# Replacements in a nanobody modelled against a Ruminococcus UPF0122 protein

## The starting design

The starting design was a 125-residue nanobody (VHH), modelled with its CDR2, CDR3 and framework against a largely helical surface of the Ruminococcus UPF0122 protein E5Z56_06135.

Target sequence: MEKNIENSLLLDFYGELLTDKVRYATEMYYNDDLSLSEIADDMGITRQGVRDLIKRAEGNLQTFEEKLGLHKRFVETQEGLSKLKKSLEETKCVLDKEDKSSVIAKVDEMTLVVNELLNQE

Starting nanobody: DVQLVESGGGSVQAGGSLRLSCAASGKISGIVAMGWFRQAPGKEREGVAAGFTLSDRTYYADSVKGRFTVSLDNAENTVYLQMNSLKPEDTALYYCAALRPVRLSLGSARTYVYWGQGTQVTVSS

This is the structural model for those sequences.
């Protein structure tokens, strides 16, 4: 079974919604990077049993994201924050040239991004 | 931390109604969703319904659509579940949950989930 990076990220958002046994196996697989055989030895069950727990978790994680969208919201906020960081750096460059109208325009752009982020959250 | 206090469970005949409530207290800043899960004997816990604190979005499991209504009172930090047209299959322990995502860095986050103690709903035929 091949580890999916997206499922690893979804575990950060929804791992606490999984049942204890399913979560335990899935965290060892993704967070601790253990093999199915190592997890099976630790849990006292078969390798196939571990595979079944992880497959169930992956389905649940995908369903949670479909319904709740917390990862999507996180990515959108990350994009907005990155845009703000870039605009702040550009504003510092414009300030060295003493161009007041350009600085005001940059601040207005940042305000729009902030308002958009507030509406998402 | 966050404490969730549930109420409204009980026994009812099929076709009846119950209203569950769950009040959140403590460090409630940053809770983006509150909702209900249920677990019947011998079954896995399943999501029932959820509402969002900053929008009118709601979620319902297919098995309860049209019968259950979730609502969220942001002023009282309380989520409600109105359960109508109850069936014996709705018999379960109902848990309130609150989701608080926390950004740890620009590219890293974690969601903390807080659970209530559960309230029993029993629907007799």
């Amino acid at each position: 079974m091949e580890k999916n990076i997206e499922n690893s990220l979804l575990l950060d958002f929804y791992g606490e919604l999984l049942t204890d046994k399913v979560r335990y196996a899935t965290e060892m697989y993704y967070n601790d990077d253990l093999s199915l055989s190592e997890i099976a030895d630790d849990m006292g069950i078969t390798r196939q049993g571990v595979r079944d727990l992880i497959k169930r978790a992956e389905g649940n994680l995908q369903t949670f994201e479909e319904k709740l969208g917390l990862h999507k919201r996180f990515v959108e906020t990350q994009e907005g924050l990155s845009k703000l960081k870039k605009s702040l750096e550009e504003t510092k460059c414009v300030l060295d040239k003493e161009d007041k109208s350009s600085v005001i325009a940059k601040v207005d752009e940042m305000t729009l991004v902030v308002n958009e982020l507030l509406n998402q959250e | 931390d966050v404490q969730l206090v549930e109420s409204g469970g009980g026994s009812v005949q099929a076709g009846g109604s119950l209203r569950l409530s769950c009040a959140a207290s403590g460090k409630i800043s940053g809770i983006v969703a509150m909702g209900w899960f249920r677990q019947a004997p011998g079954k896995e816990r399943e999501g029932v319904a959820a509402g969002f604190t900053l929008s009118d979005r709601t979620y319902y499991a297919d098995s309860v659509k049209g019968r259950f209504t979730v609502s969220l009172d942001n002023a009282e930090n309380t989520v409600y579940l109105q359960m109508n047209s109850l069936k014996p299959e709705d018999t379960a322990l109902y848990y309130c949950a609150a989701l608080r995502p926390v950004r740890l860095s620009l590219g890293s986050a974690r969601t903390y989930v807080y659970w209530g103690q559960g309230t029993q709903v029993t629907v007799s035929s």

Numbering is sequential along each chain and follows no antibody scheme. All structures and effects on binding described here, however plausible, were predicted and not measured.

The nanobody's Phe37, Leu99, Val113 and Trp115 gathered around target Leu17. CDR3 also covered target Phe13 and Phe74, while CDR2 lay against target Lys67 and Leu68. Salt bridges joined binder Glu44 to target Arg56 and binder Arg110 to target Glu16. Each candidate was made from, and compared with, the incumbent, the best design up to that point.

## Leucine 99 to aspartate

This CDR3 replacement was computed to be strongly unfavorable. The leucine had rested against target Leu17, and with aspartate no reliable complex was predicted. Burying a carboxylate beside a hydrophobic residue would probably cost hydration without supplying a polar partner.

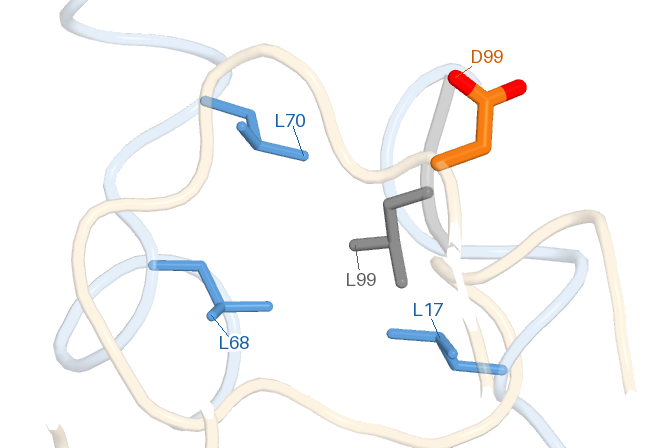
Leucine 99 to aspartate, overlaid on the earlier pose near target Leu17, Leu68 and Leu70, with the old side chain gray, the new one orange and target residues blue. Each close-up shows one of several predicted models, with close polar atoms joined by dashes; the text goes by what most predictions agree on, which may be fewer bonds.

## Valine 113 to tyrosine

The computed effect was unfavorable by a wide margin. In CDR3, the valine had nestled against target Glu16 and Leu17, its backbone hydrogen-bonded to Glu16. The candidate found no dependable pose, perhaps because the ring was too large for this site.

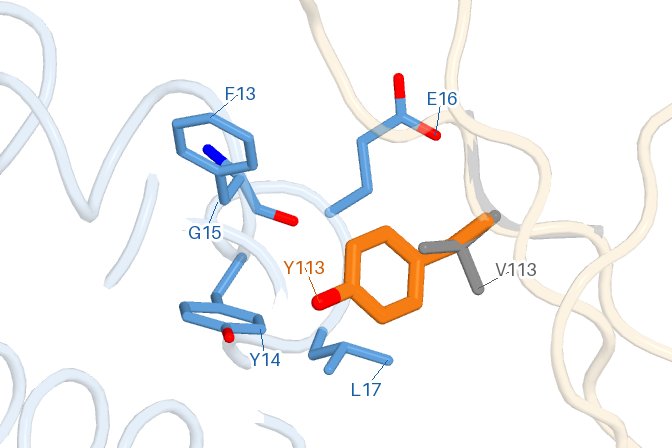
Valine 113 to tyrosine, overlaid on the earlier pose beside target Phe13, Glu16 and Leu17.

## Phenylalanine 52 to tyrosine, threonine 111 to glutamate and tyrosine 112 to glutamate

Together these were computed to be highly unfavorable, and the placement became uncertain. In CDR2, Phe52 had contacted target Leu68. In CDR3, Thr111 had hydrogen-bonded to the backbone of target Asp12 and Phe13, while Tyr112 grazed target Glu16. The glutamates may have been repelled by this acidic stretch, although no replacement was isolated.

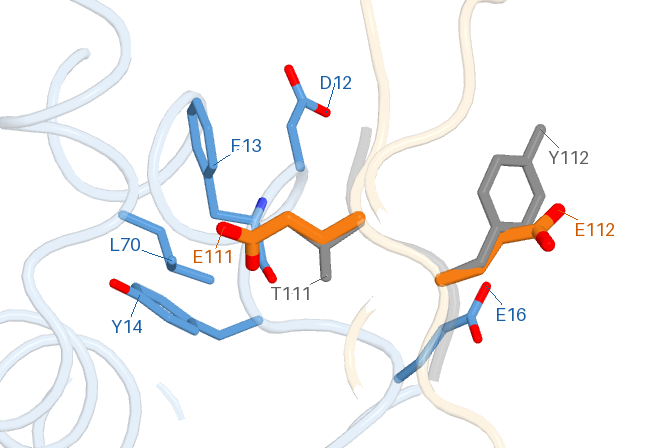
Threonine 111 and tyrosine 112 to glutamate, overlaid on the earlier pose near target Asp12, Phe13 and Glu16.

## Leucine 54 to isoleucine, serine 55 to glutamate and leucine 106 to glutamate

This combination was computed to be strongly favorable and became the incumbent. In CDR2, Glu55 formed a salt bridge with target Arg73, where serine had made no lasting contact. Position 54 left target Glu121, and position 106 in CDR3 left target Gln78 and Leu81.

The pose shifted, bringing binder Phe52 onto target Leu70 and binder Pro101 onto target Phe13, while some backbone hydrogen bonds from CDR3 lapsed. Charge pairing and new packing could both have contributed, so no single replacement could be credited.

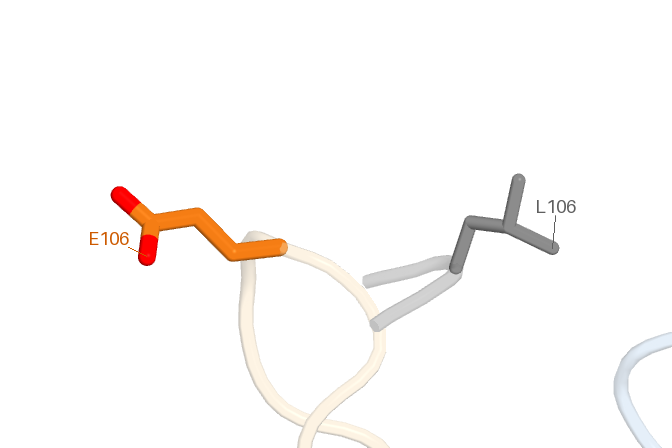
Leucine 106 to glutamate, with the old binder overlaid on the new pose and no target residue close enough to draw.

## Arginine 110 to lysine

Although conservative, this CDR3 replacement was computed to be unfavorable. Lysine kept the salt bridge to target Glu16 and remained near the like charge of target Arg23. Elsewhere, binder Pro101 lost a hydrogen bond to target Asn119, and binder Tyr112 parted from target Glu121. Later candidates tolerated those losses, so the contacts left the decline unexplained.

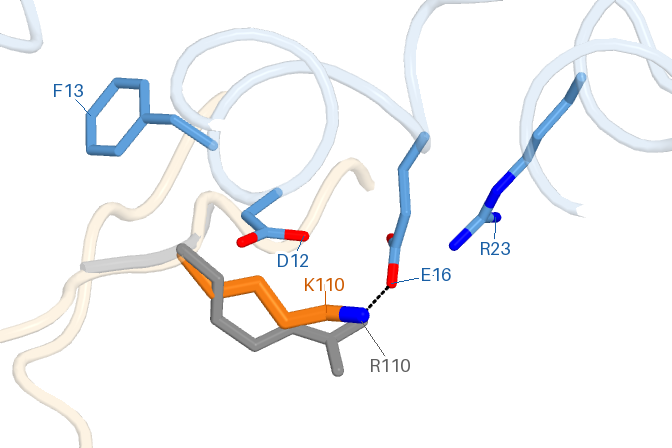
Arginine 110 to lysine among target Asp12, Phe13, Glu16 and Arg23.

## Glutamate 55 to tryptophan, leucine 99 to valine and tyrosine 112 to isoleucine

The set was computed to be markedly unfavorable. Trp55 lay against target Arg73 but could not form the salt bridge. The shorter Val99 lost target Leu17 and only skimmed Leu70, and Ile112 gave up the hydrogen bond to target Glu121. Thinner packing at Leu17 was one plausible cause among several.

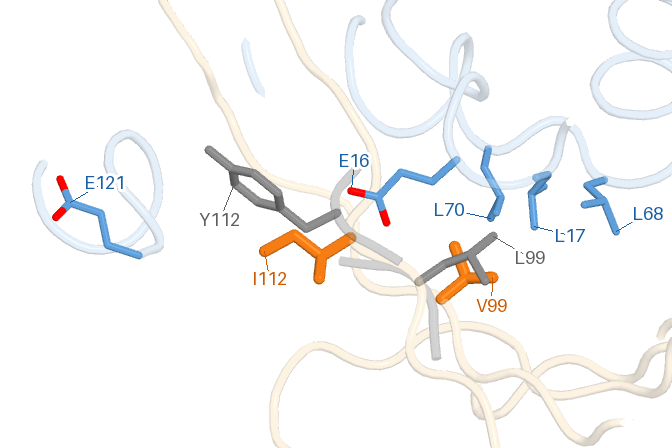
Leucine 99 to valine and tyrosine 112 to isoleucine, with target Glu16, Leu17, Leu70 and Glu121.

## Arginine 100 to leucine

Leucine at this CDR3 position was computed to be very unfavorable, leaving no trustworthy pose. The arginine had only brushed target Asn119, so lost contacts hardly accounted for the result. A hydrophobic side chain may have altered how the loop folded.

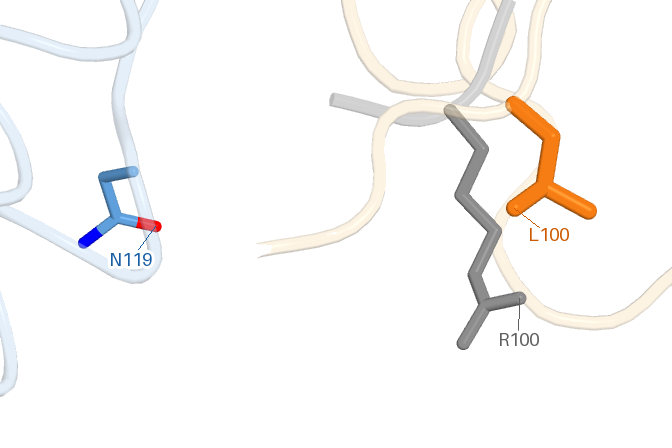
Arginine 100 to leucine near target Asn119.

## Arginine 57 to tyrosine

A large unfavorable effect was computed for this CDR2 replacement. The arginine had hydrogen-bonded to the backbone of target Lys67 and Leu68, and the candidate could not be placed reliably. A rigid ring was probably a poor substitute for a flexible donor reaching backbone carbonyls.

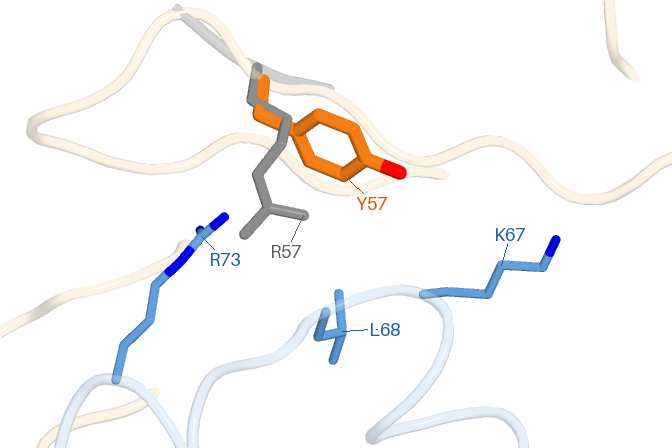
Arginine 57 to tyrosine, overlaid on the earlier pose beside target Lys67, Leu68 and Arg73.

## Arginine 100 to asparagine

This replacement was computed to be about neutral, and the incumbent stayed. Asparagine made no persistent target contact. Binder Leu99 gained target Leu70, while the links from binder Pro101 and Tyr112 to the target's C-terminal end disappeared. Taken with the leucine result, this suggested that polarity mattered more than charge at position 100.

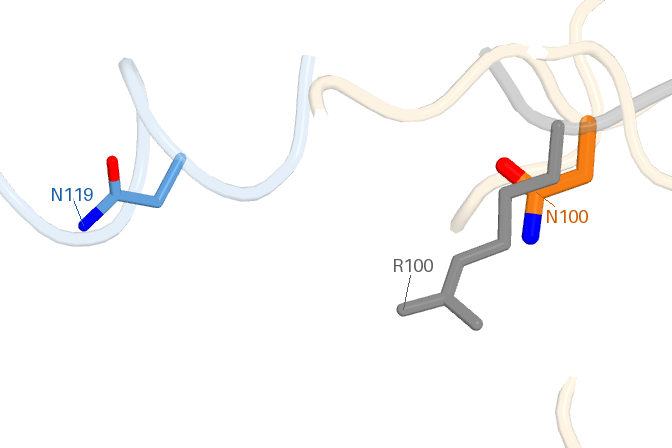
Arginine 100 to asparagine near target Asn119.

## Tyrosine 112 to phenylalanine

Little change was computed, and the candidate was not adopted. Without the hydroxyl, the hydrogen bond to target Glu121 vanished and the ring merely grazed target Glu16. That bond apparently contributed little.

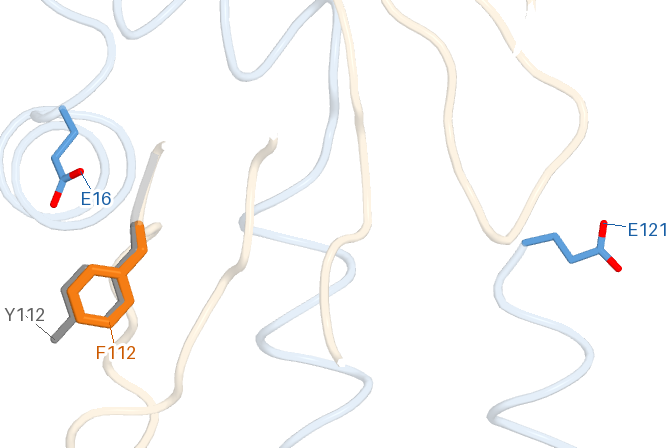
Tyrosine 112 to phenylalanine, with target Glu16 and Glu121.

## Phenylalanine 52 to asparagine

The smaller, polar residue was computed to be favorable and was carried forward. Phenylalanine had leaned on target Leu68 and Leu70, whereas asparagine kept the Leu70 contact and hydrogen-bonded to the Leu68 backbone, a role binder Arg57 gave up as it reached target Glu66. Binder Ala33 and Ala50 now met target Leu70 and Leu68, respectively, suggesting that removing the ring allowed a closer approach.

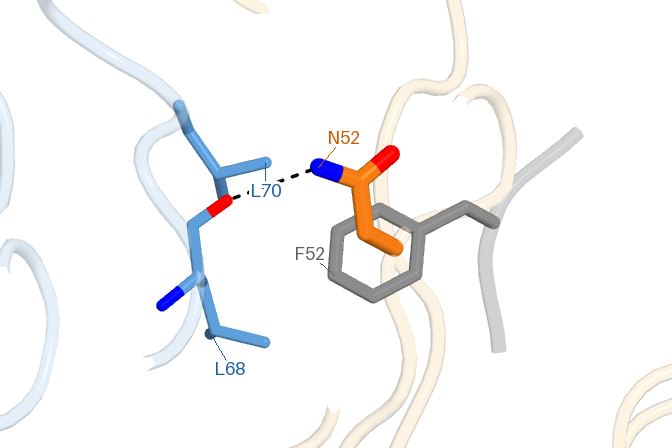
Phenylalanine 52 to asparagine beside target Leu68 and Leu70.

## Asparagine 52 to tyrosine, isoleucine 54 to phenylalanine and glutamate 55 to serine

These CDR2 replacements were jointly computed to be strongly unfavorable. Tyr52 hydrogen-bonded to the backbone of target Lys67 and Leu68, and Phe54 moved from target Glu121 to Leu70 and Arg73. However, Ser55 lost the salt bridge, and binder Ala33 and Ala50 lost their contacts. The rings may have held the surfaces apart, though their effect was inseparable from the lost charge.

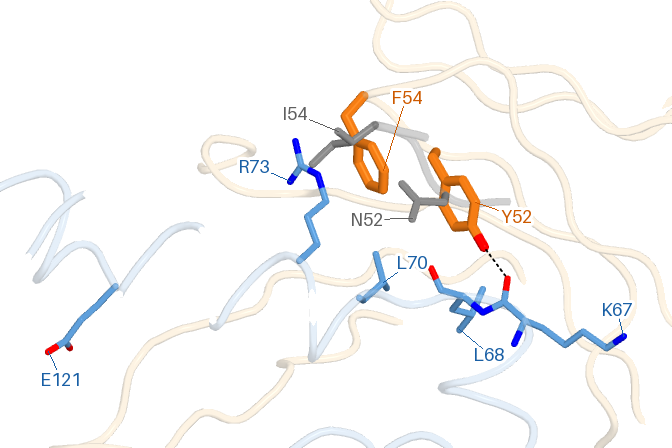
Asparagine 52 to tyrosine and isoleucine 54 to phenylalanine, with target Lys67, Leu68, Leu70 and Arg73.

## Arginine 57 to tryptophan

Tryptophan was computed to be highly unfavorable. It retained the hydrogen bond to the backbone of target Lys67 but not that to Glu66. The pose shifted, and although binder Arg103 gained contacts near the target's C terminus, binder Ala33, Ala50 and Asn52 lost theirs with target Leu68 or Leu70. Aromatic bulk again seemed to fit poorly here.

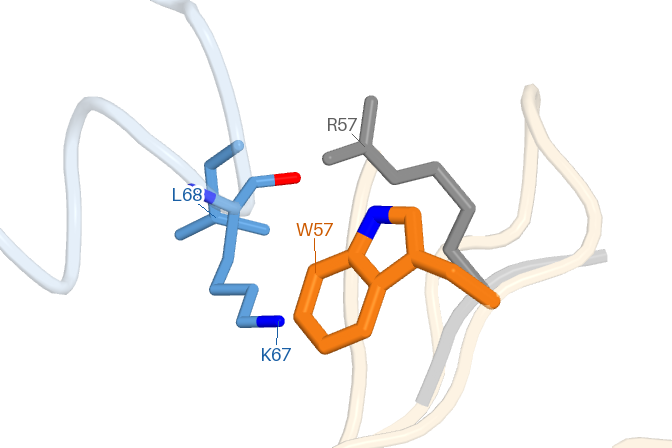
Arginine 57 to tryptophan near target Lys67 and Leu68, with the old binder overlaid on the new pose.

## Proline 101 to leucine

A favorable effect was computed, making this candidate the incumbent. Like proline, the leucine in CDR3 sat against target Phe13 and Phe74, and its larger, more flexible side chain may have fitted them better. Binder Leu99 gained target Tyr14, and the backbone of binder Gly107 hydrogen-bonded to target Gln78, although binder Thr111 lost a backbone pairing with Phe13.

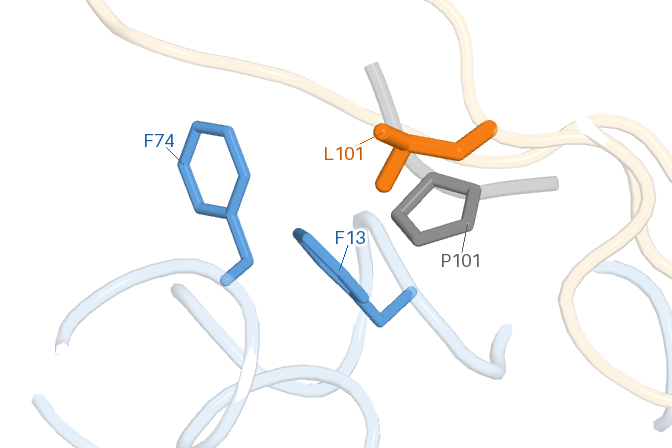
Proline 101 to leucine against target Phe13 and Phe74.

## Arginine 57 to lysine

The computed outcome was essentially unchanged, so arginine was retained. Lysine still touched target Leu68, but lost the hydrogen bonds to the backbone of Glu66, Lys67 and Leu68 and approached the like charge of target Lys72. A slender, positive side chain therefore seemed more important than those particular bonds.

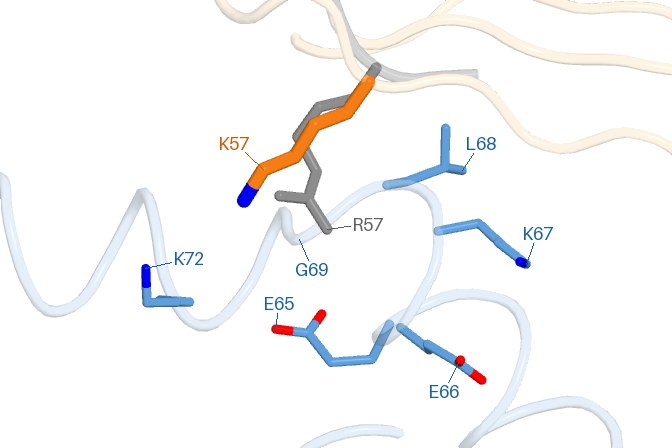
Arginine 57 to lysine beside target Glu66, Lys67, Leu68 and Lys72.

## Valine 113 to asparagine

Despite its similar size, asparagine was computed to be very unfavorable. The backbone hydrogen bond to target Glu16 survived, but contact with target Leu17 did not. Binder Arg45 and Trp115 also lost their interactions with Leu17, suggesting that a polar amide had loosened the surrounding hydrophobic cluster.

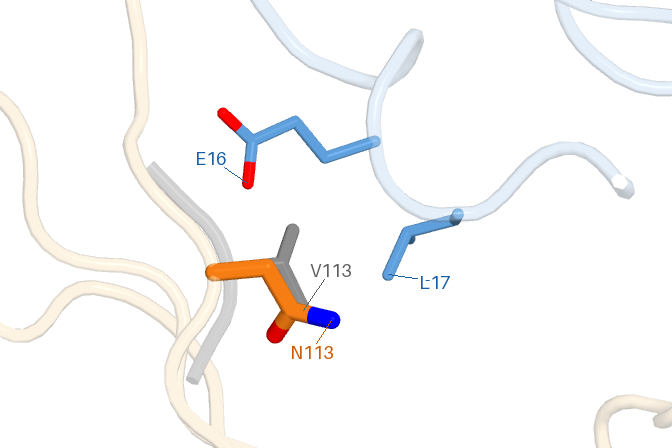
Valine 113 to asparagine at target Glu16 and Leu17.

## Isoleucine 54 to valine

This trimming was computed to make little difference and was not kept. Isoleucine had scarcely reached target Arg73, whereas valine contacted both Arg73 and Glu121. Binder Val32 and Asn52 gained hydrogen bonds to Arg73, perhaps offset by those lost from binder Arg57 and Gly107.

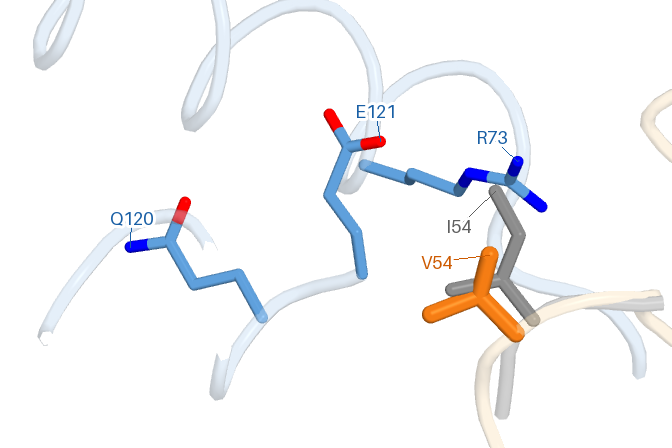
Isoleucine 54 to valine near target Arg73, Gln120 and Glu121.

## Glutamate 55 to isoleucine, arginine 57 to isoleucine and arginine 110 to leucine

Exchanging these charged residues for hydrophobic ones was computed to be strongly unfavorable. Position 55, by now only marginally in contact, changed little. Ile57 lost the hydrogen bonds along target Glu66 to Leu68, and Leu110 still touched target Asp12 but lost the Glu16 salt bridge. Both polar sites were probably left poorly matched, though their shares could not be separated.

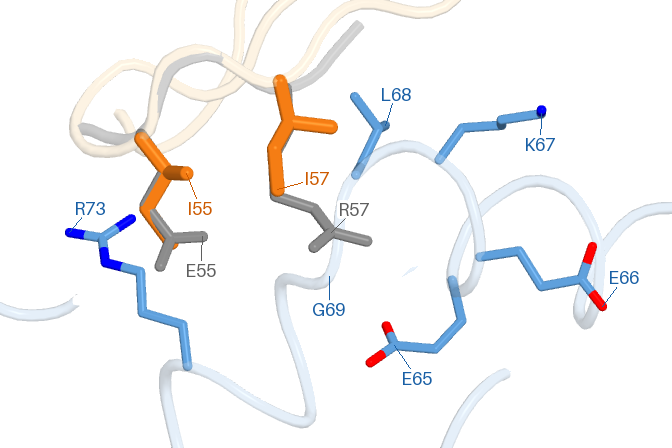
Arginine 57 and glutamate 55 to isoleucine, with target Glu66, Lys67, Leu68 and Arg73.

## The final design

The best design combined phenylalanine 52 to asparagine, leucine 54 to isoleucine, serine 55 to glutamate, proline 101 to leucine and leucine 106 to glutamate. Relative to the start it was computed to be strongly favorable, with a confidently predicted interface.

Final nanobody: DVQLVESGGGSVQAGGSLRLSCAASGKISGIVAMGWFRQAPGKEREGVAAGNTIEDRTYYADSVKGRFTVSLDNAENTVYLQMNSLKPEDTALYYCAALRLVRLSEGSARTYVYWGQGTQVTVSS

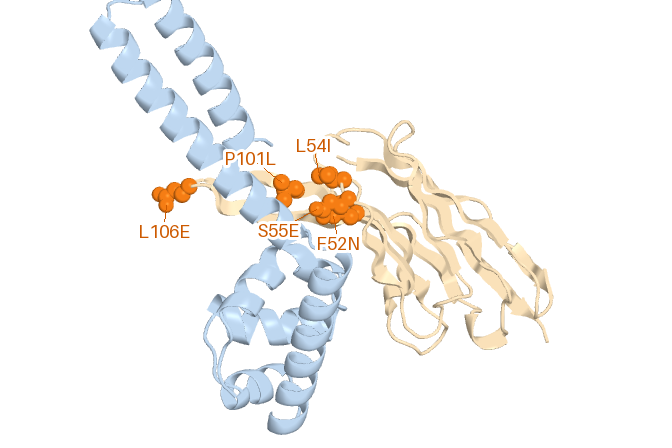
The final complex, with the target pale blue, the binder pale orange and side chains differing from the start as orange spheres.

## What the predictions favored against this target

The predictions favored hydrophobic enclosure of target Leu17, with leucine at binder position 99 and a compact nonpolar residue at 113, supported by framework Phe37 and Trp115. Target Phe13 and Phe74 suited leucine at binder position 101. Around target Leu68 and Leu70, a small polar residue at binder position 52 was preferred, alongside Ala33 and Ala50.

At the polar edges, the models favored arginine or lysine at binder position 57, facing target Glu66 to Leu68, and arginine at 110, facing target Glu16. Glutamate at 55 belonged to a strongly favorable combination, but its salt bridge did not persist and its own contribution remained uncertain.

The predictions argued against aspartate at binder position 99, polar or bulky residues at 113, aromatic rings at 57 and leucine at 100. On evidence from combined replacements only, they also discouraged acidic residues at 111 and 112 and added aromatic bulk at 52 and 54.